# Designing a minibinder against a bacterial URO-D domain protein

The target is a uroporphyrinogen decarboxylase (URO-D) domain-containing protein from Bacteria.

Target sequence: MAYEDFGTNEGLMVSLDDVKNKVLIYYQDFPQIFSHYGAKFAFHSCGSIHPVIPELLNLDVSILDPVQVSAKGMDIKLLKDRYGDKLTFRGAIDTVELLPRKTKEEVKEKVKYTVDVLGKNGGYIFCSSNNINADTPLENVLAMYEVVLGDKFWEK

Starting binder, a 65-residue minibinder: SKERKRLERILKGFKERLQLFIDNPEKRKVKGAGYPDVLLAIEQLKWAIEVVEYQLKAQEEKERQ

Modelled complex:
């Protein structure tokens, strides 16, 4: 996985030209290296990075991680509609507001929506956008996993 | 108590699913909301287990006074 910090919640930290010509140029050999080992090329960059995505596709990036849905232009429906045939998405279950602060009903609704949108025709890796802190409300963690494992899956 | 037993069942449930997915990678394709090809990231289950363990420890301390 490659890691670059291009984005804020509102946009890129530097121009798109600088991203392409001064940062991404150093990844030109990575597609061949990953292909040689039979591995998928995953790229990690937080924030509002949607303008960079076409250039990541030119580098044969196949996994975008994380999808931060709170960042500008990172709406999952738009991303899936535009890039879903070429990209697998990982993350998108928000750890800043949703899991720590919403109700279990709001969590289930948002997680179900996320799974429905990003999971259409495959290409979604079910994951929170960041670490789940140990003091996260348990009922919200349960609500998240009940969407994909079944209601009260621990009861068999 | 009822709550401690509930937390113990939840913990067991997550641990069994984590082990199942470690032993059977093909089963990580899980169904939710009608889509069969959503892949589960198993590293994240370890964090869910930690949340349950945190709650269980707090409940046990509460029951001891």
């Amino acid at each position: 996985m490659a890691y670059e910090d291009f984005g804020t919640n509102e946009g890129l930290m530097v121009s798109l030209d600088d991203v392409k010509n001064k940062v991404l140029i150093y990844y030109q050999d990575f597609p061949q290296i990953f292909s040689h080992y039979g591995a998928k090329f995953a790229f990690h960059s937080c924030g509002s990075i949607h303008p960079v995505i076409p250039e990541l596709l030119n580098l044969d990036v196949s996994i975008l991680d994380p999808v931060q849905v709170s960042a500008k232009g990172m709406d999952i429906k738009l991303l899936k509609d535009r890039y879903g045939d070429k990209l697998t998405f990982r993350g998108a279950i928000d750890t800043v507001e949703l899991l720590p602060r919403k109700t279990k009903e709001e969590v289930k609704e948002k997680v179900k929506y996320t799974v429905d949108v990003l999971g259409k025709n495959g290409g979604y890796i079910f994951c929170s956008s960041n670490n789940i802190n140990a003091d996260t409300p348990l009922e919200n963690v349960l609500a998240m996993y009940e969407v994909v494992l079944g209601d009260k899956f621990w009861e068999k | 108590s009822k709550e401690r037993k509930r937390l113990e069942r939840i913990l067991k449930g997550f641990k069994e699913r984590l082990q199942l997915f470690i032993d059977n990678p093909e089963k990580r394709k899980v169904k939710g909301a009608g889509y069969p090809d959503v892949l589960l990231a198993i590293e994240q289950l370890k964090w869910a287990i930690e949340v349950v363990e945190y709650q269980l420890k707090a409940q046990e301390e509460k029951e001891r006074q």

The structures and the effects described here were all computed from modelled interfaces; none was measured by experiment.

## Helix 1 and the loop that follows it

Trial 1 combined F14Y + A33V + L39A. In the starting design, F14 on helix 1 of the binder lay against the target's L142, Y145 and F153. A33, in the loop between the helices, made only marginal contact with the target's K112, V115, D116 and V147. L39, further along that loop, paired through its backbone with Y124 and F126 of the target and rested its side chain on I125. With F14Y + A33V + L39A in place, the binder was predicted to underperform the running best by a large margin, so the starting design stayed in front. The model gave no trustworthy placement of the binder, and so no new contacts to read. The trial cannot say which of the three substitutions did the damage.

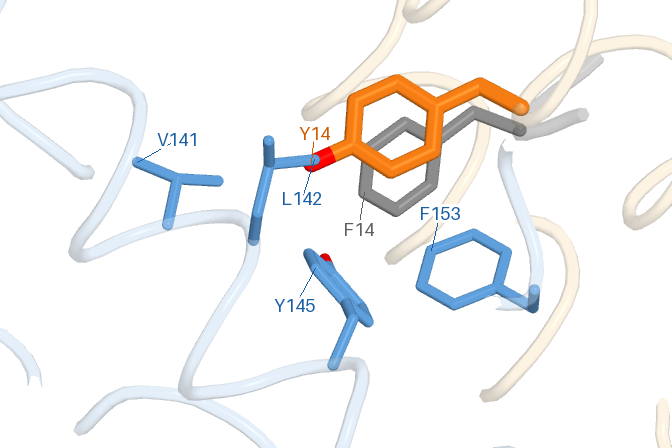
Close-up of F14Y in trial 1, with the old side chain in gray, the new one in orange and the target's L142, Y145, V141 and F153 in blue. In every panel, a dashed line is a polar contact in that particular model; the description keeps to bonds found in a majority of the models.

Trial 2 made F14Y alone, on the same starting design, where F14 touched the target's L142, Y145 and F153. The binder bearing F14Y was predicted to engage the target far less tightly than the running best does, and the starting design was kept. Once again no reliable placement emerged. This single substitution is therefore enough to produce a large predicted loss, though A33V and L39A may have added to it in trial 1. Tyrosine differs from phenylalanine by one hydroxyl group, and a likely reason is that this polar group is poorly suited to such largely nonpolar surroundings.

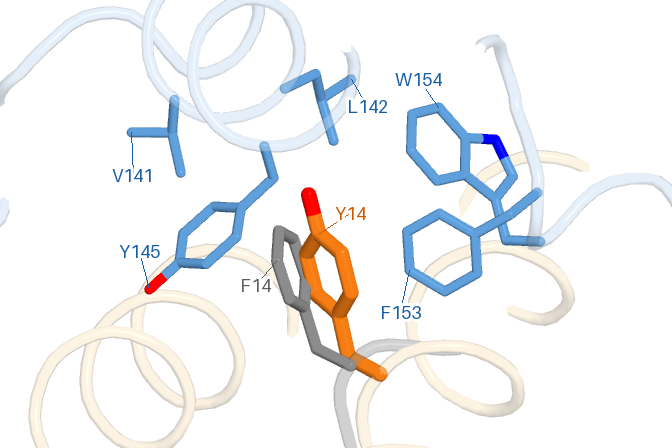
Close-up of F14Y in trial 2, with the target's V141, L142, Y145, F153 and W154.

Trial 3 tested L40G. L40 sits near the end of the binder's loop, where its side chain lay against the target's F126. Against the target, the L40G form was predicted to perform worse than the running best, which remained the starting design. G40 came only marginally near the target's R90, and the whole binder shifted. R17 gained contact with L149, while F21 lost L149, V30 lost V148 and V38 lost Y124. Glycine has no side chain to offer F126, and that missing nonpolar contact probably explains at least part of the loss.

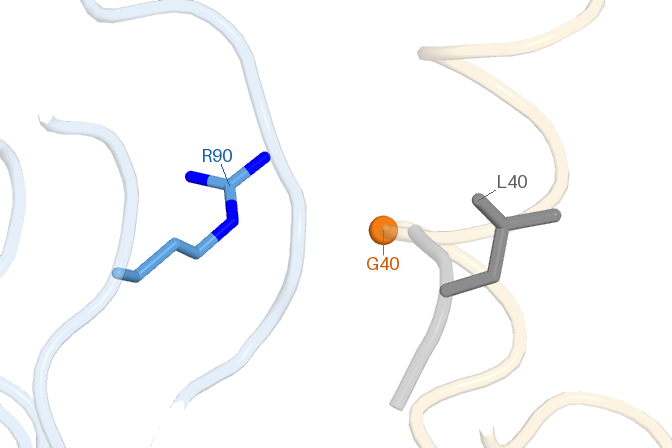
Close-up of L40G, with the old binder laid onto the new pose and the target's R90 drawn.

## Across both helices and the loop

Trial 4 combined E16Q + W47T + V52F. E16, on helix 1, had no steady contact with the target. W47, on helix 2, covered the target's N130, N131 and I132, and V52, also on helix 2, only grazed L138. With E16Q + W47T + V52F in place, the binder was predicted to fall short of the running best, and none of the three was kept. F52 did find the target's L138, V141 and L142, but T47 was left with a marginal contact to Y145, and Q16 still touched nothing steadily. The pose also shifted: I10 exchanged W154 for L138, F14 reached W154, L7 reached L138, and F21 and V30 lost L149 and V148. The small threonine cannot replace the broad aromatic surface of tryptophan, which may have outweighed what F52 gained, but the trial does not separate the two.

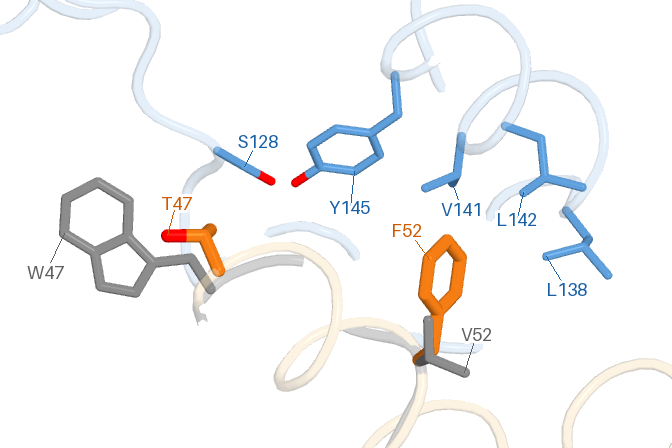
Close-up of W47T and V52F, with the old binder laid onto the new pose and the target's S128, L138, V141, L142 and Y145.

Trial 5 combined R17V + Y35Q + V38L. R17, on helix 1, touched the target's F153. In the loop, Y35 lay against D116, G119 and K120, and V38 against Y124. The binder bearing R17V + Y35Q + V38L was predicted to engage the target less tightly than the running best does, so the starting design carried on. V17 kept F153 and added L149, whereas Q35 and L38 were both left without steady contact. The lost loop contacts are the likeliest cause, although which of the two mattered more is unknown.

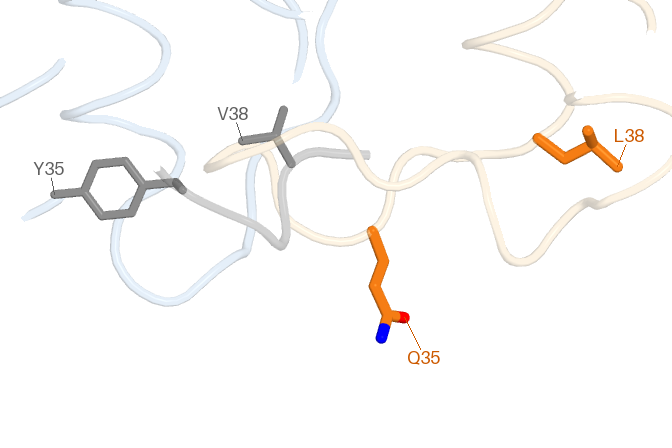
Close-up of Y35Q and V38L, with the old binder laid onto the new pose and no target residue close enough to be drawn.

Trial 6 combined I10T + A48W + V52A. I10, on helix 1, touched the target's L142 and W154. On helix 2, A48 lay against Y145, and V52 only grazed L138. Against the target, the I10T + A48W + V52A form was predicted to perform far worse than the running best, and it was dropped. Taken alone, the new contacts look generous. T10 touched L138, L142 and W154, while W48 reached I132, L138 and V141, and its side chain hydrogen-bonded to the backbone of T136. A52 touched nothing steadily. However, the neighboring W47 lost N130 and I132, and V51 lost L138. The bulk of W48 may have displaced residues that were already well placed, but the three substitutions were not tested apart.

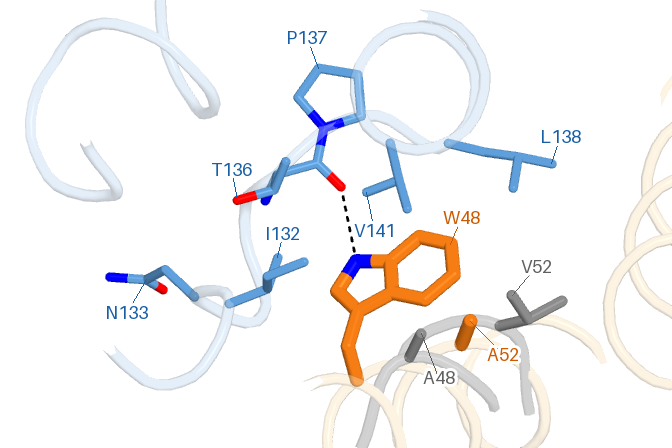
Close-up of A48W and V52A, with the old binder laid onto the new pose and the target's I132, N133, T136, P137, L138 and V141.

## The loop facing Y124, V148 and D116

Trial 7 tested V38M on its own. V38 is the loop residue that touched the target's Y124. With V38M in place, the binder was predicted to do less well than the running best, which did not change. M38 had no steady contact with the target. Methionine is longer and more flexible than valine, so it may simply not settle against Y124; L38, in trial 5, had also failed to make a steady contact.

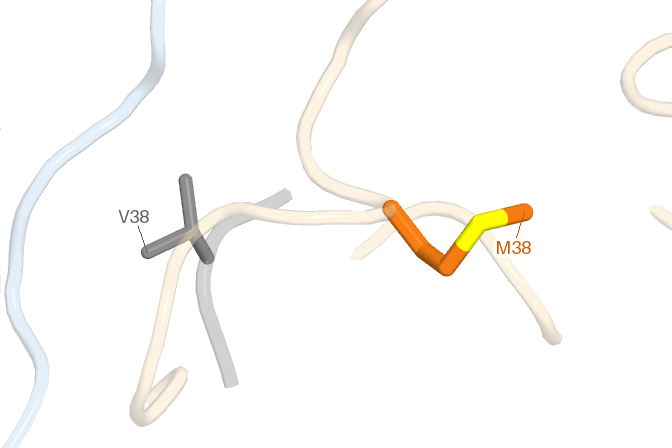
Close-up of V38M, with the old binder laid onto the new pose and no target residue close enough to be drawn.

Trial 8 combined I10A + R17L + Y35W. The residues replaced were I10, against the target's L142 and W154; R17, against F153; and Y35, against D116, G119 and K120. The binder bearing I10A + R17L + Y35W was predicted to engage the target far less tightly than the running best does, so all three were discarded. W35 touched V115, D116, V147 and V148, and L17 touched L149 and F153, but A10 kept neither of its earlier partners and met only L138. Elsewhere, R6 and L7 gained L138 and F14 gained V141, while F21 lost L149 and V51 lost both L138 and V141. The small alanine probably gave up useful nonpolar surface at position 10, though the trio hides its share of the loss.

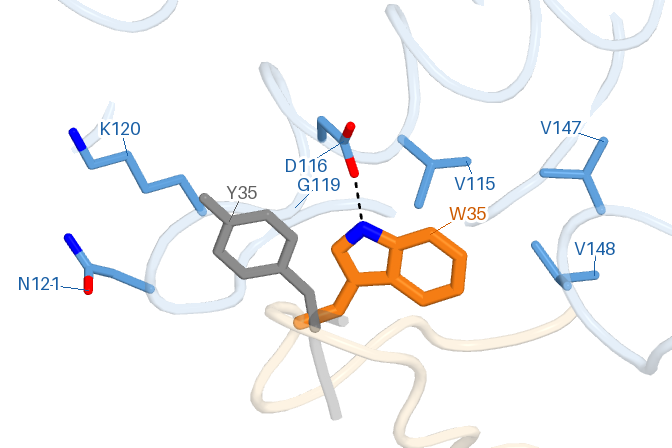
Close-up of Y35W, with the target's V115, D116, G119, K120, N121, V147 and V148.

Trial 9 tested V30R. V30, early in the loop, touched the target's V148. Against the target, the V30R form was predicted to perform worse than the running best, and valine was retained. The side chain of R30 hydrogen-bonded to the backbone of L149 and also lay against that residue. F14 gained W154, L40 gained L149, and E43 formed a salt bridge with the target's R90. On the other side, V51 and Q55 both lost L138. The contacts do not clearly explain the result, since several of the changes look favorable.

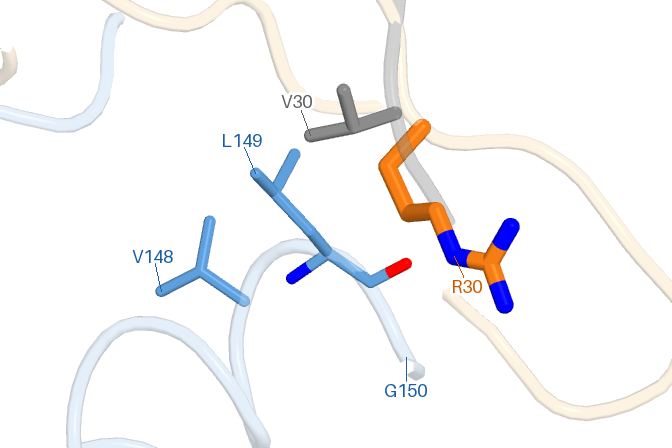
Close-up of V30R, with the target's V148, L149 and G150.

Trial 10 combined I22E + V30K + A41S. I22, on helix 1, had no steady contact with the target. V30 touched V148, and A41, at the end of the loop, paired through its backbone with the target's F126 and lay against C127. With I22E + V30K + A41S in place, the binder was predicted to roughly match the running best, and the starting design was still the one carried forward. E22 remained free of contact, K30 kept only a marginal touch on V148, and S41 kept both the backbone pairing and C127. R17's side chain hydrogen-bonded to the backbone of F153, P36 gained V115, and D37 paired through its backbone with G119, while F21 lost L149. Serine is nearly as small as alanine, which fits the unchanged contacts at position 41.

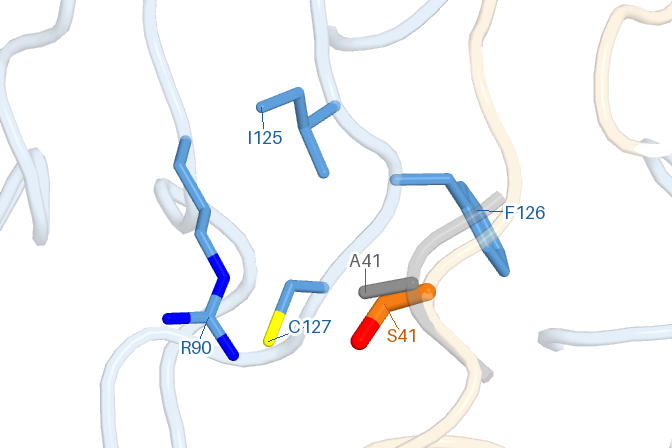
Close-up of A41S in trial 10, with the target's R90, I125, F126 and C127.

## The start of helix 1 and the face of helix 2

Trial 11 tested R6E. R6, near the start of helix 1, had only a marginal contact with the target's L142. The binder bearing R6E was predicted to engage the target less tightly than the running best does, so arginine stayed. E6 hydrogen-bonded to W154 but also placed its negative charge close to the target's E155. Repulsion between those like charges is a plausible reason for the loss.

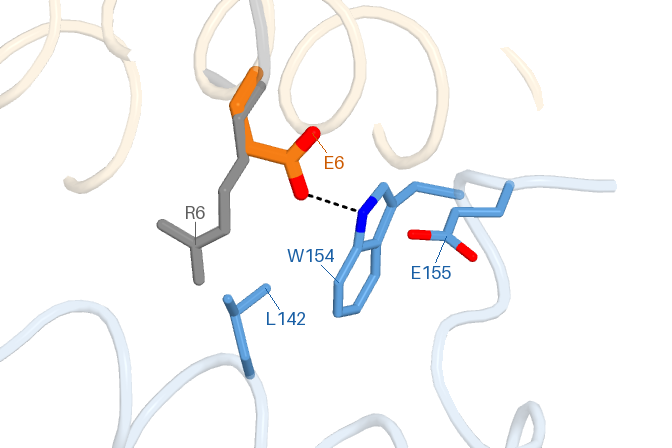
Close-up of R6E, with the target's L142, W154 and E155.

Trial 12 combined I22E + A33N + Q44L. I22 had no steady contact, and A33 had only marginal ones with the target's K112, V115, D116 and V147. Q44, at the start of helix 2, lay against C127, S128 and Y145 and hydrogen-bonded to S128, including its backbone. Against the target, the I22E + A33N + Q44L form was predicted to perform better than the running best. All three substitutions were carried forward as the new running best. L44 touched F126, C127, M144 and Y145, and its backbone hydrogen-bonded to Y145; E22 and N33 had no steady contact. F14 gained W154 and V30 gained V115 and F126, while L39 lost its backbone pairing with Y124. Leucine's nonpolar side chain suits this mostly nonpolar patch, which may account for the gain, but Q44L was not tested alone.

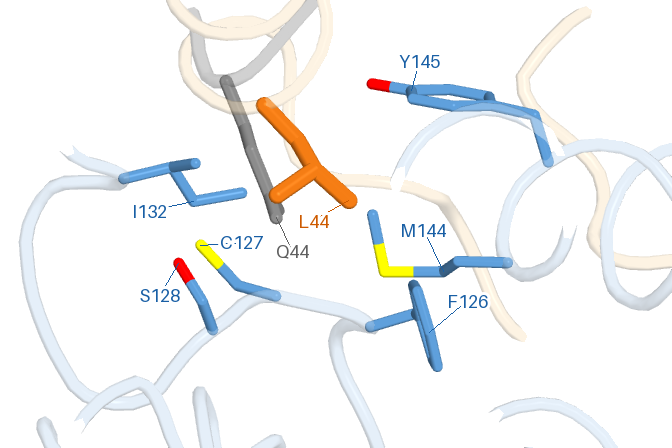
Close-up of Q44L, with the target's F126, C127, S128, I132, M144 and Y145.

Trial 13 made L45N on that new running best. L45, the next residue on helix 2, lay against the target's Y145 and hydrogen-bonded to it through its backbone. With L45N in place, the binder was predicted to underperform the running best, so L45 was kept. N45 still touched and hydrogen-bonded to Y145, but the pose shifted. R17 formed a salt bridge with D151 and L40 gained V148, while R6 lost a salt bridge with E139, F14 lost W154 and V30 lost V115. A polar amide is probably a poorer neighbor than leucine for the aromatic ring of Y145.

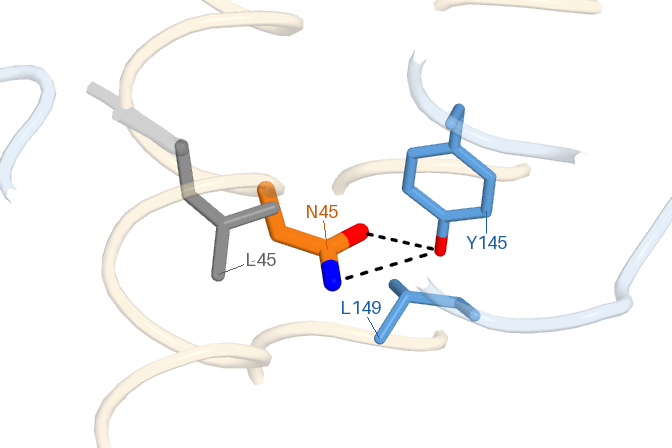
Close-up of L45N, with the target's Y145 and L149.

Trial 14 tested G13F. G13, on helix 1, had only marginal contact with the target's F153 and W154. The binder bearing G13F was predicted to engage the target more tightly than the running best does, and F13 joined E22, N33 and L44 in the new running best. F13 lay against L149, F153 and W154. Y35 gained V147 and L39 gained I125, while F14 lost W154, R17 lost F153 and V30 lost V115. As this was a single substitution, the predicted gain belongs to it, most likely because an aromatic ring now covers nonpolar surface that glycine left open.

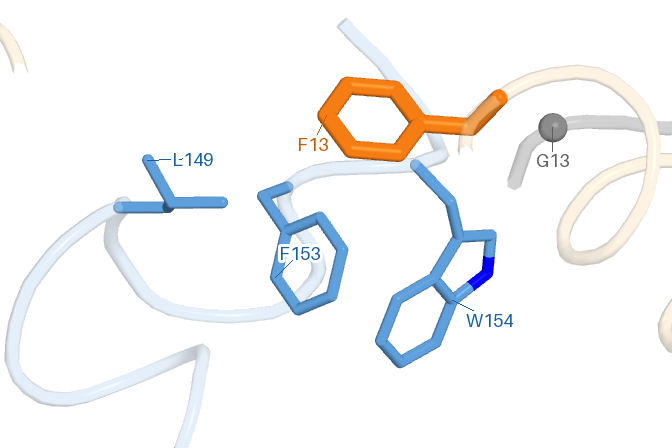
Close-up of G13F, with the target's L149, F153 and W154.

## The loop and helix 2 around F126 and Y145

Trial 15 combined G34K + A41S + V52T. G34, in the loop, had no steady contact; A41 paired with the target's F126 through its backbone and lay against C127; V52 only grazed L138. Against the target, the G34K + A41S + V52T form was predicted to perform about on a par with the running best, which was left as it was. K34 paired through its backbone with V148, S41 kept the contacts of A41, and T52 still only grazed L138. L40 and A48 lost contact with Y145, and L44 lost its backbone hydrogen bond there. The new pairing and these losses may roughly cancel.

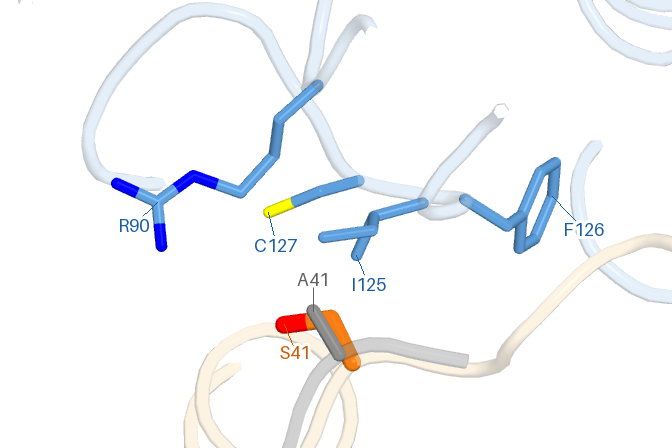
Close-up of A41S in trial 15, with the target's R90, I125, F126 and C127.

Trial 16 combined G34K + L40I + V52T. G34 again had no steady contact and V52 a marginal one with L138, while L40 lay against the target's F126 and Y145. With G34K + L40I + V52T in place, the binder was predicted to come out about level with the running best, and nothing was carried forward. I40 kept Y145 but not F126, K34 made no steady contact this time, and T52 was as marginal as V52. L39 lost I125. Isoleucine is as nonpolar as leucine and similar in size, which may be why the change cost little.

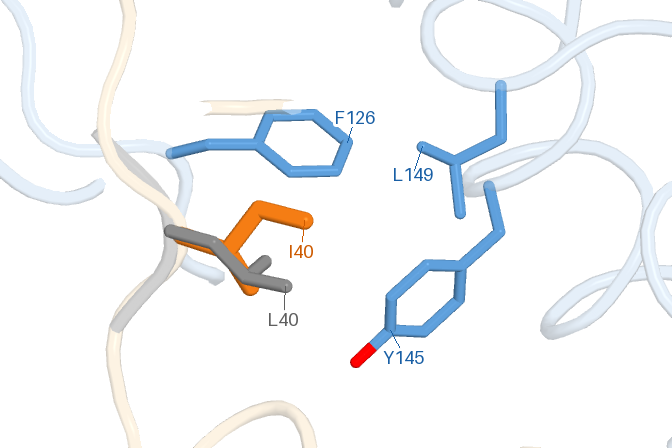
Close-up of L40I, with the target's F126, Y145 and L149.

Trial 17 combined F13M + K31R + L40M. F13 lay against the target's L149, F153 and W154, K31 in the loop only grazed V148, and L40 touched F126 and Y145. The binder bearing F13M + K31R + L40M was predicted to engage the target far less tightly than the running best does, so it was set aside. M13 kept F153 and W154 but lost L149, R31 had no steady contact, and M40 touched V115, F126 and V148. The pose shifted: R17 gained F153, Y35 lost V115 and V147, and L39 lost I125. The loss of the aromatic ring at position 13 may have contributed, but the trial cannot separate it from the change at position 40.

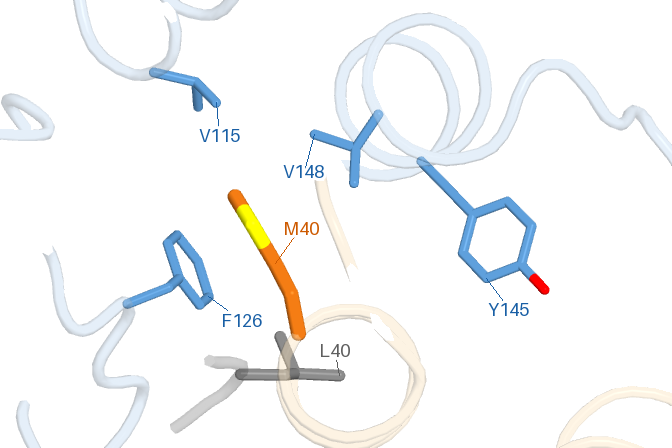
Close-up of L40M, with the target's V115, F126, Y145 and V148.

## The resulting binder and what this target wants

The best design overall is the one reached in trial 14, which is the starting binder with G13F + I22E + A33N + Q44L. It is predicted to bind far better than the starting design.

Final binder: SKERKRLERILKFFKERLQLFEDNPEKRKVKGNGYPDVLLAIELLKWAIEVVEYQLKAQEEKERQ

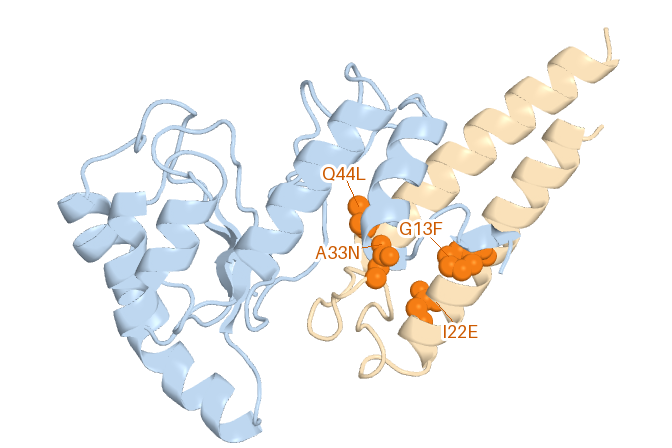
The whole final complex, with the target in pale blue, the binder in pale orange and the side chains that differ from the start shown as orange spheres.

On helix 1, the predictions favor nonpolar side chains facing the target's L142, Y145, L149, F153 and W154. Phenylalanine is favored at 13 and 14; at 14, even an added hydroxyl was predicted to be very costly. Isoleucine looks sensible at 10, although threonine and alanine were tried there only in company. At position 6, arginine is preferred to glutamate, and in the final model it forms a salt bridge with the target's E139.

In the loop, the backbone pairing of L39 and A41 with the target's Y124 and F126 is worth preserving, and serine at 41 appears tolerated. Position 40 favors leucine, with isoleucine a possible substitute, and glycine is best avoided. Valine is preferred to methionine at 38 and to arginine at 30. Tyrosine at 35 is the safer choice, since glutamine and tryptophan appeared only in losing combinations.

On helix 2, leucine is favored at 45 and probably at 44, both near the target's Y145. Keeping W47 over N130, N131 and I132, and a small residue at 48 beside it, is also prudent, though neither was tested alone. Positions 22 and 34, which mostly lie off the interface, appear to accept charged residues. What the predictions warn against most clearly is putting polar groups into the nonpolar contacts at 14 and 45, or trimming away the side chain at 40.